# Antibody recognition of ribosomal protein uL29 at a two-helix site

## The starting interface

An arginine on a helix of the large ribosomal subunit protein uL29 sits opposite a glutamate from the antibody's heavy chain, and this charged pair is the most distinctive feature of the site. Around it lie lysines, a few small nonpolar residues and, further along the helix, several glutamates. The structures and effects described here are what a structure prediction model leads one to expect; none has been measured, and real binding may differ.

Target, uL29: MKTSEILELSTDEIVSRISEEKANLTRLKFAHAVSAIENPSRISKVRKDIARLNTELTKRKAEAKASAESESASETE

Starting antibody, VH and VL: VH: EVQLVESGGGLVQPGGSLRLSCAASGFTLKYSLIHWVRQAPGKGLEWVASIYPFIDKKSYADSVKGRFTISADTSKNTAYLQMNSLRAEDTAVYYCARFSEFLVPGGQRHYAIGYWGQGTLVTVSS VL: DIQMTQSPSSLSASVGDRVTITCRASQSIGNYLAWYQQKPGKAPKLLIYSASRLQSGVPSRFSGSRSGTDFTLTISSLQPEDFATYYCQQTKGRFRLTFGQGTKVEIK

Numbering runs sequentially along each chain. Binder residues carry the label VH or VL; the others belong to the target.

The arginine is R60, and its partner is VH E101 in CDR-H3, which also hydrogen-bonds to T11. In CDR-H2, VH F54 packs on T11, L57 and K61, VH I55 covers K61, A64 and K65, and VH K57 reaches A68 and S72. VH Y31 in CDR-H1 rests on V15, and VH R98 forms a salt bridge with D12. From CDR-L3, VL F95 packs on S67, A68 and E71, while VL R96 pairs with E75. This antibody is the first reference; a design replaces it only when its predicted affinity is higher.

## CDR-H1 and CDR-H2 over the helices

The first design carries VH Y31→D/I55→V. The pair is expected to reduce affinity strongly, and the model no longer settles on a placement for the antibody. In the reference, VH Y31 packs on V15 and VH I55 on K61, A64 and K65. Aspartate offers little nonpolar surface to V15 and valine is smaller than isoleucine, so both changes may contribute; the pair cannot separate them.

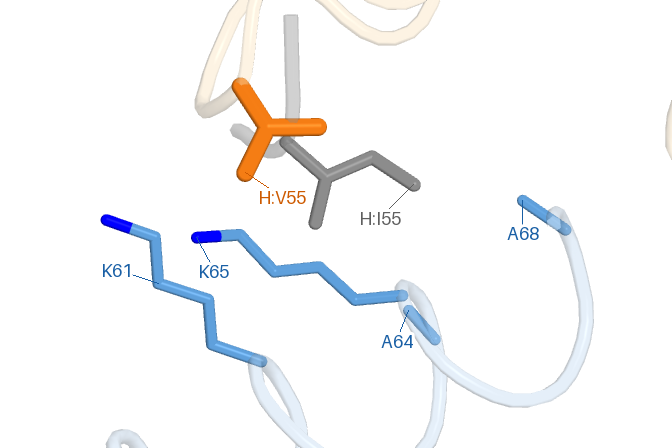
VH I55→V modelled onto the earlier design's placement, old side chain gray and new one orange, with target residues K61, A64, K65 and A68 in blue. Only one of the repeated predictions is pictured each time, with dashes for its possible hydrogen bonds; a bond that most other predictions lack is treated as absent in the text.

VH F27→Y/F54→R follows, again from the starting antibody. A large reduction in affinity is expected, with no reliable placement. VH F27 only grazes D12, whereas VH F54 packs on T11, L57 and K61. Arginine there would swap an aromatic surface for a positive charge near K61, a likely source of repulsion, although the share owed to VH F27→Y is unknown.

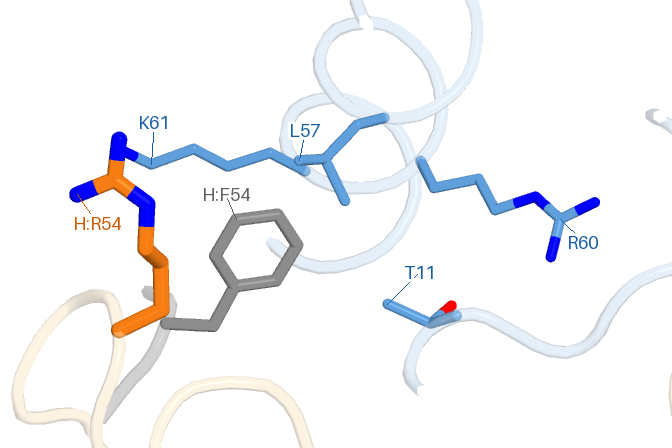
VH F54→R modelled onto the earlier design's placement, with target residues T11, L57, R60 and K61.

## R109, then back to CDR-H2 and CDR-H1

In CDR-H3, the mutation VH R109→F stands alone. It too is expected to reduce affinity strongly, and the predicted complex loses its definition. The result is surprising, because VH R109 sits near the like-charged R60 and phenylalanine removes that clash. The contacts do not explain the loss.

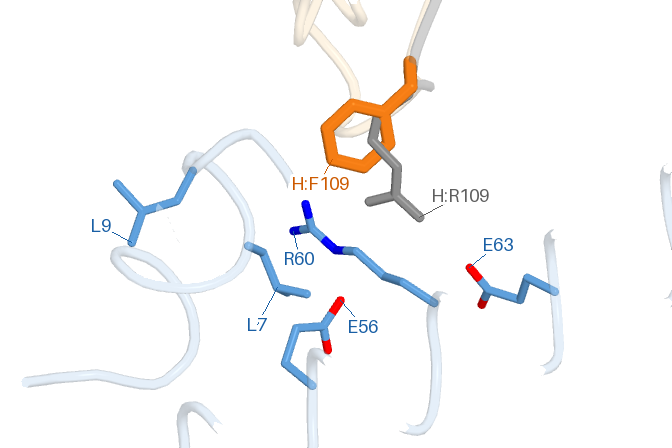
VH R109→F modelled onto the earlier design's placement, with target residues L7, L9, E56, R60 and E63.

VH I55→W enlarges the side chain facing K61, A64 and K65. On its own, this mutation is expected to reduce affinity by a wide margin, and the interface is no longer confidently modelled. Tryptophan is much bulkier than isoleucine, and it may simply be too large for the space available.

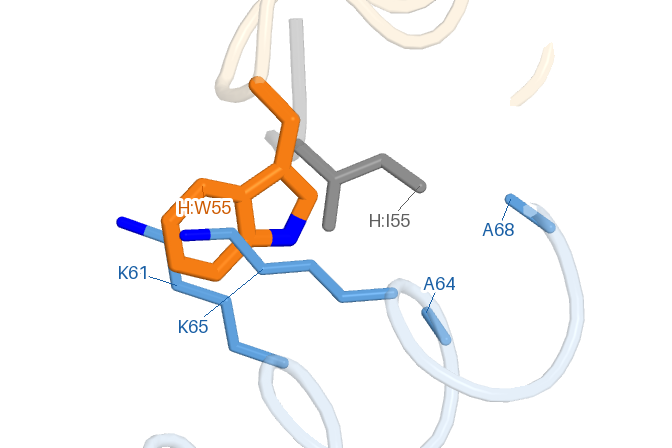
VH I55→W modelled onto the earlier design's placement, with target residues K61, A64, K65 and A68.

VH Y31→D now appears without a partner. It is expected to reduce affinity strongly, so this mutation is enough by itself to undo the predicted interface. The tyrosine packs on V15; aspartate is small and charged, and probably a poor match for that nonpolar residue.

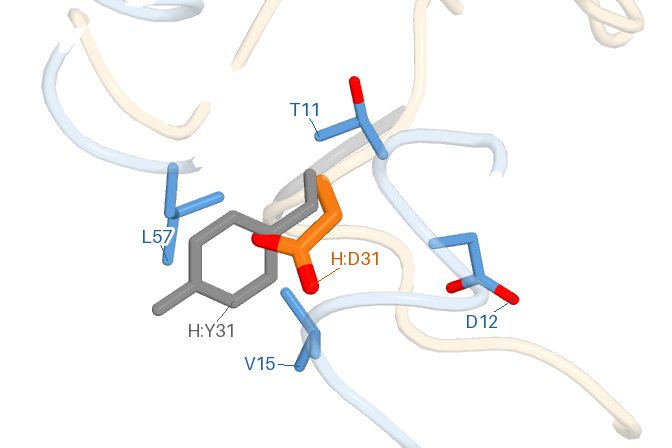
VH Y31→D modelled onto the earlier design's placement, with target residues T11, D12, V15 and L57.

## E101 and the surrounding contacts

VH E101→V is combined with VL G93→P. The design is expected to reduce affinity strongly, with no dependable placement. VH E101 packs on S10, hydrogen-bonds to T11 and to its backbone, and forms the salt bridge with R60; VL G93 makes only a slight contact with E71. Valine has no charge to offer R60, which is a plausible reason for the loss, but the proline may also matter.

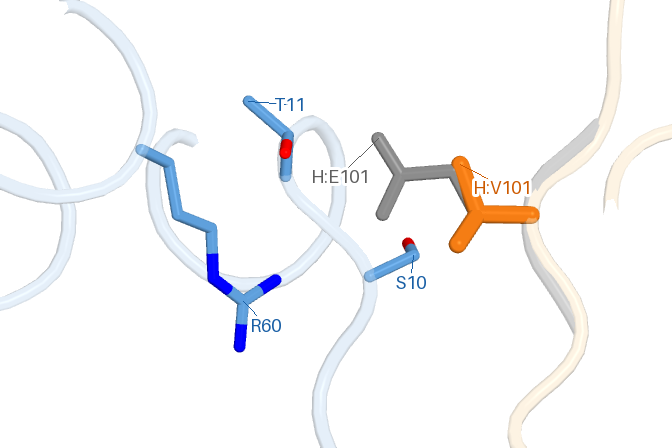
VH E101→V modelled onto the earlier design's placement, with target residues S10, T11 and R60.

VH F54→H keeps a ring at the position but makes it smaller and more polar. This single mutation is expected to reduce affinity strongly, and the antibody's position becomes uncertain. The phenylalanine's contacts with T11, L57 and K61 can no longer be relied on, perhaps because histidine is a weaker nonpolar partner for L57.

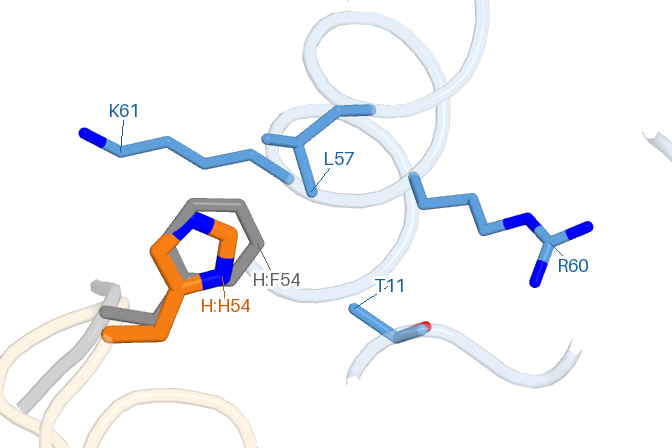
VH F54→H, with target residues T11, L57, R60 and K61.

The next design joins VH Y31→L/Y52→W. It is expected to reduce affinity, though this time the complex remains well defined. Leucine still packs on V15, and tryptophan gains packing on A64, where VH Y52 had only a light touch on T11 and A64. VL R94 also gains a hydrogen bond to S67. Against this, VH I55 loses its packing on K61 and VH E101 its packing on S10. Those losses may outweigh the gains, but neither mutation can be singled out.

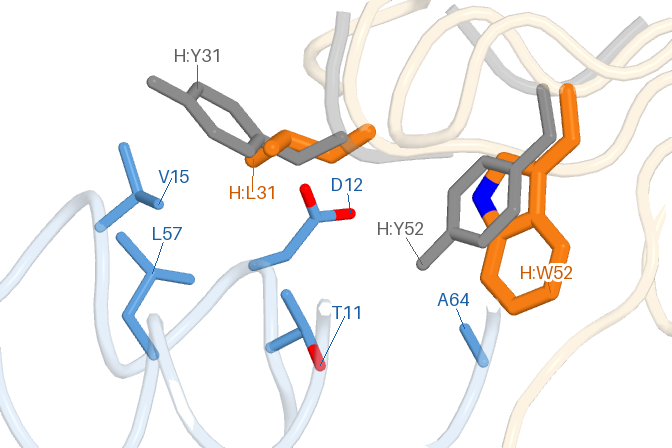
VH Y31→L and VH Y52→W, with target residues T11, D12, V15, L57 and A64.

VH I55→F/E101→Q changes two heavy-chain loops at once. Together they are expected to reduce affinity strongly, and no trustworthy interface is predicted. Glutamine is close in size to glutamate but neutral, so it cannot keep the salt bridge with R60. That may be part of the cause; the larger side chain beside K61, A64 and K65 could be another.

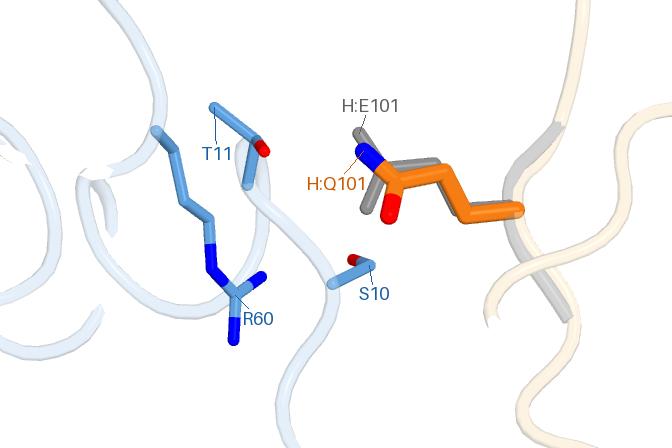
VH E101→Q modelled onto the earlier design's placement, with target residues S10, T11 and R60.

VH Y31→R places a positive charge near V15, with D12 close by. The mutation is expected to reduce affinity strongly, and the placement is lost. An acidic neighbour evidently does not rescue it in the model. As with any charged side chain here, arginine is probably a poor substitute for the tyrosine's aromatic surface against V15.

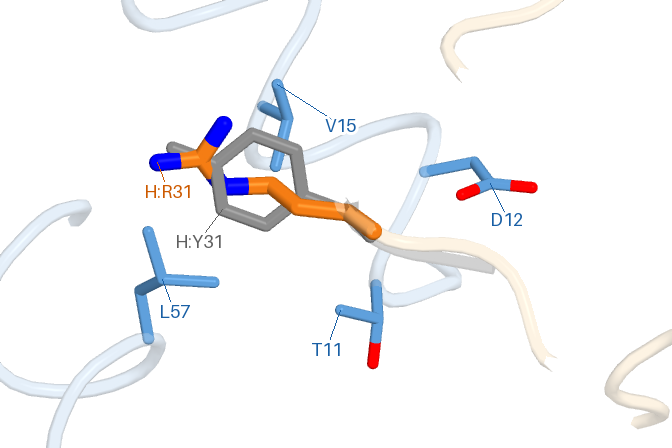
VH Y31→R, with target residues T11, D12, V15 and L57.

## The A68 and E71 stretch

VH K57→Y is paired with VL G93→R, one mutation in each chain. The design is expected to enhance affinity and becomes the new reference. VH K57 packs on A68 and hydrogen-bonds to S72; the tyrosine keeps the first contact and gives up the second. VL G93 hardly meets E71, while arginine packs on it. The opposite charges of VL R93 and E71 may help, but the gain belongs to the pair, since neither mutation is tested alone.

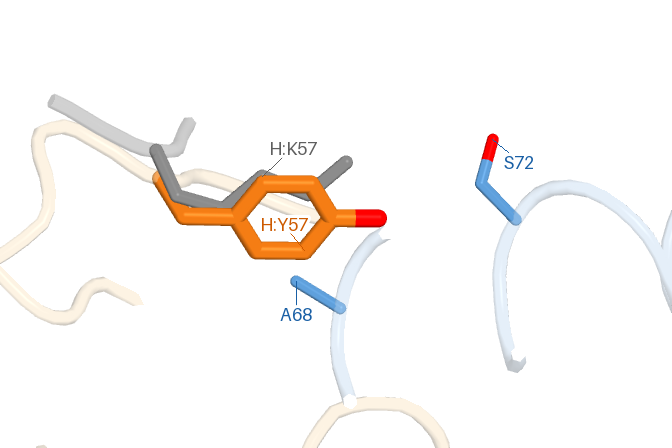
VH K57→Y, with target residues A68 and S72.

VH Y52→I/L103→Y is built on this new reference. It is expected to reduce affinity. VH Y52 packs on A64, and isoleucine leaves only a marginal contact; VH L103 packs on L7 and E8, and tyrosine does the same. Elsewhere VH E101 gains packing on T11, but VH F54 loses L57 and VL R94 loses A64. The weaker nonpolar contact around A64 and L57 may account for the drop, without showing which mutation causes it.

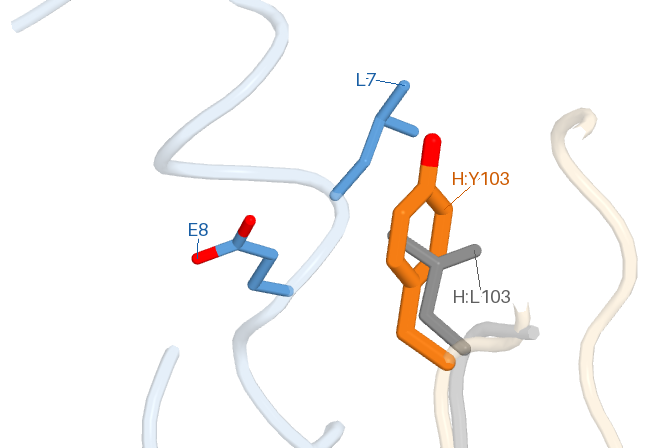
VH L103→Y, with target residues L7 and E8.

VH I55→L/Y57→F makes two conservative changes in CDR-H2. Even so, the pair is expected to reduce affinity strongly. Leucine still packs on K61, A64 and K65, and phenylalanine still packs on A68. The contacts give no account of so large an effect, and the two mutations cannot be told apart.

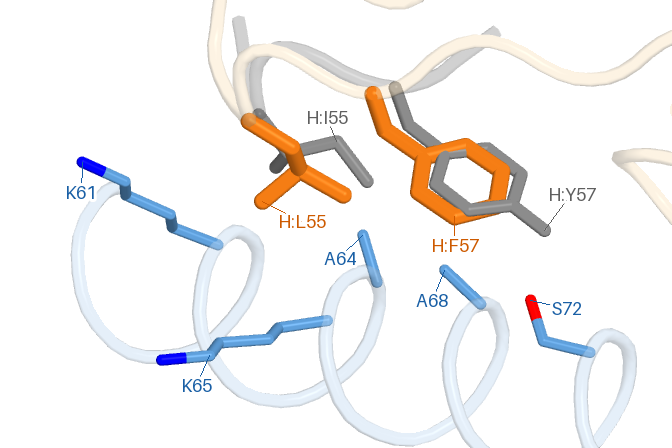
VH I55→L and VH Y57→F, with target residues K61, A64, K65, A68 and S72.

## F54, R109 and the light-chain edge

VH F54→L/R109→Y touches CDR-H2 and CDR-H3. It is expected to reduce affinity. Leucine retains K61 but loses T11 and L57. Tyrosine keeps the hydrogen bond that VH R109 makes to the backbone of L7, and adds a hydrogen bond and packing to R60 in place of two like charges. VL R94 loses A64 and VL R96 its packing on E75. The smaller side chain at VH 54 may cost more than tyrosine returns, although the design does not isolate it.

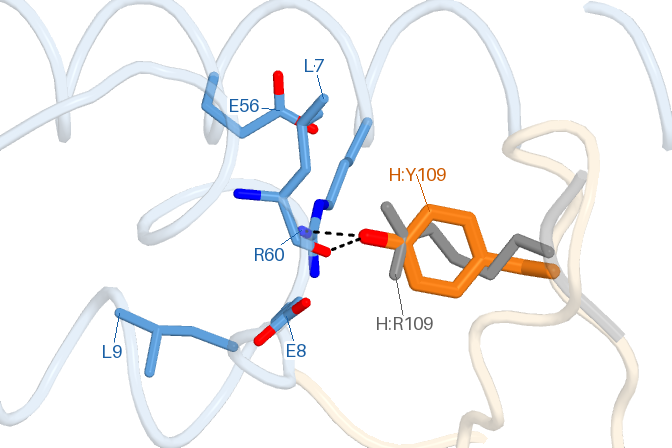
VH R109→Y, with target residues L7, E8, L9, E56 and R60.

VH F54→D comes with VL R96→K. This pair is likewise expected to reduce affinity. Aspartate gains a salt bridge with K61 but loses the packing on T11 and L57; lysine preserves both the packing and the salt bridge with E75. The lost nonpolar surface at VH 54 is the likelier reason, with some doubt left by the second mutation.

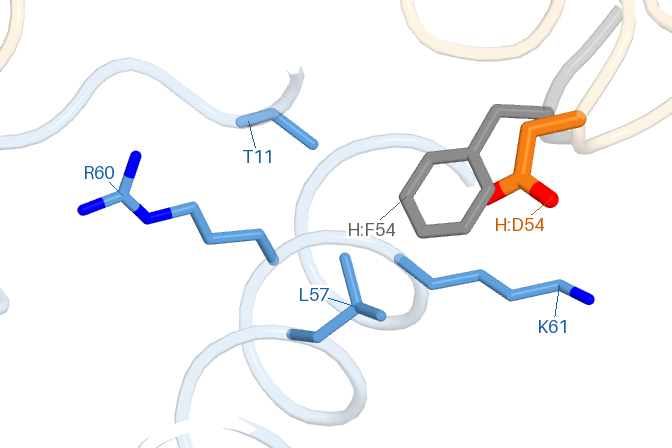
VH F54→D, with target residues T11, L57, R60 and K61.

VL R94→I is a single mutation in CDR-L3. It is expected to enhance affinity, and it updates the reference. VL R94 packs on A64 and uses its backbone to hydrogen-bond to E71. Isoleucine keeps that backbone bond and packs on S67 instead, while the backbone of VL R96 gains a bond to E71. The arginine's charge had no recorded partner, so a nonpolar side chain may suit this spot better.

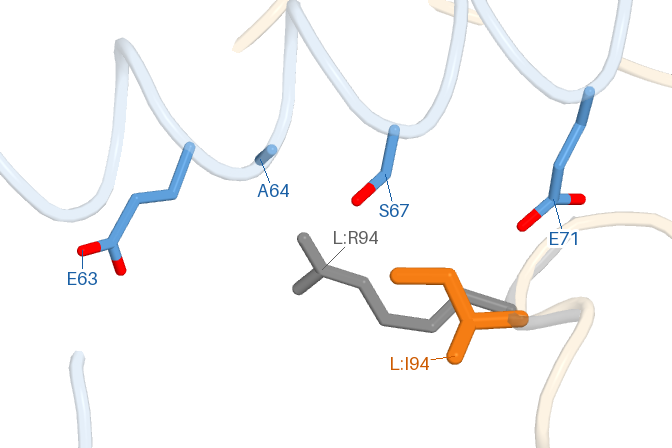
VL R94→I, with target residues E63, A64, S67 and E71.

## The complete interface

The best design overall carries VH K57→Y, VL G93→R and VL R94→I, and its predicted affinity is far higher than that of the starting antibody.

Best design, VH and VL: VH: EVQLVESGGGLVQPGGSLRLSCAASGFTLKYSLIHWVRQAPGKGLEWVASIYPFIDYKSYADSVKGRFTISADTSKNTAYLQMNSLRAEDTAVYYCARFSEFLVPGGQRHYAIGYWGQGTLVTVSS VL: DIQMTQSPSSLSASVGDRVTITCRASQSIGNYLAWYQQKPGKAPKLLIYSASRLQSGVPSRFSGSRSGTDFTLTISSLQPEDFATYYCQQTKRIFRLTFGQGTKVEIK

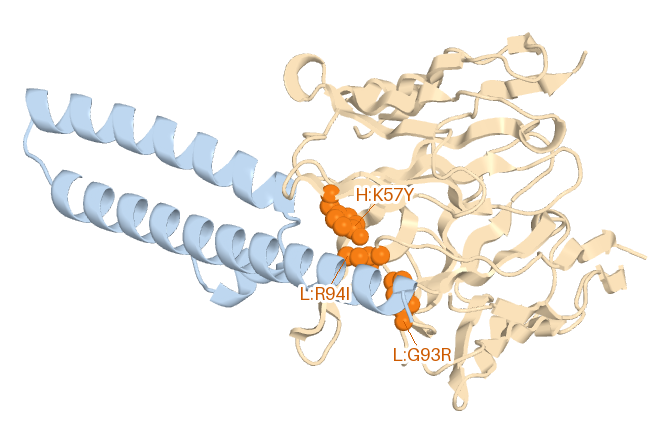
The whole final complex, target pale blue and binder pale orange, with side chains that differ from the start as orange spheres.

## What this target wants from a binder

The predictions favor a nonpolar core edged by matched charges. At VH 54, phenylalanine covers T11, L57 and K61; histidine alone fails badly, and arginine, leucine and aspartate all lose in pairs. A salt bridge to K61 does not make up for the missing aromatic surface. VH 55 favors isoleucine over K61, A64 and K65. Tryptophan alone is expected to be far worse, while valine, phenylalanine and leucine lose only in combinations, so the evidence on them is softer.

VH 31 favors tyrosine against V15, and a charge of either sign is best avoided. Leucine keeps the contact, but its design also changes VH 52. An acid at VH 101 faces R60 and T11; both neutral replacements lose, each alongside another mutation. Arginine at VH 109 is worth keeping, although the contacts do not say why phenylalanine fails, and tyrosine is tested only with a change at VH 54.

Toward the glutamates, the predictions favor tyrosine at VH 57 with arginine at VL 93, a benefit credited to the two together. Isoleucine at VL 94 is the clearest gain, being tested alone. Arginine at VL 96 answers E75; lysine preserves that bridge, but its own effect remains unresolved.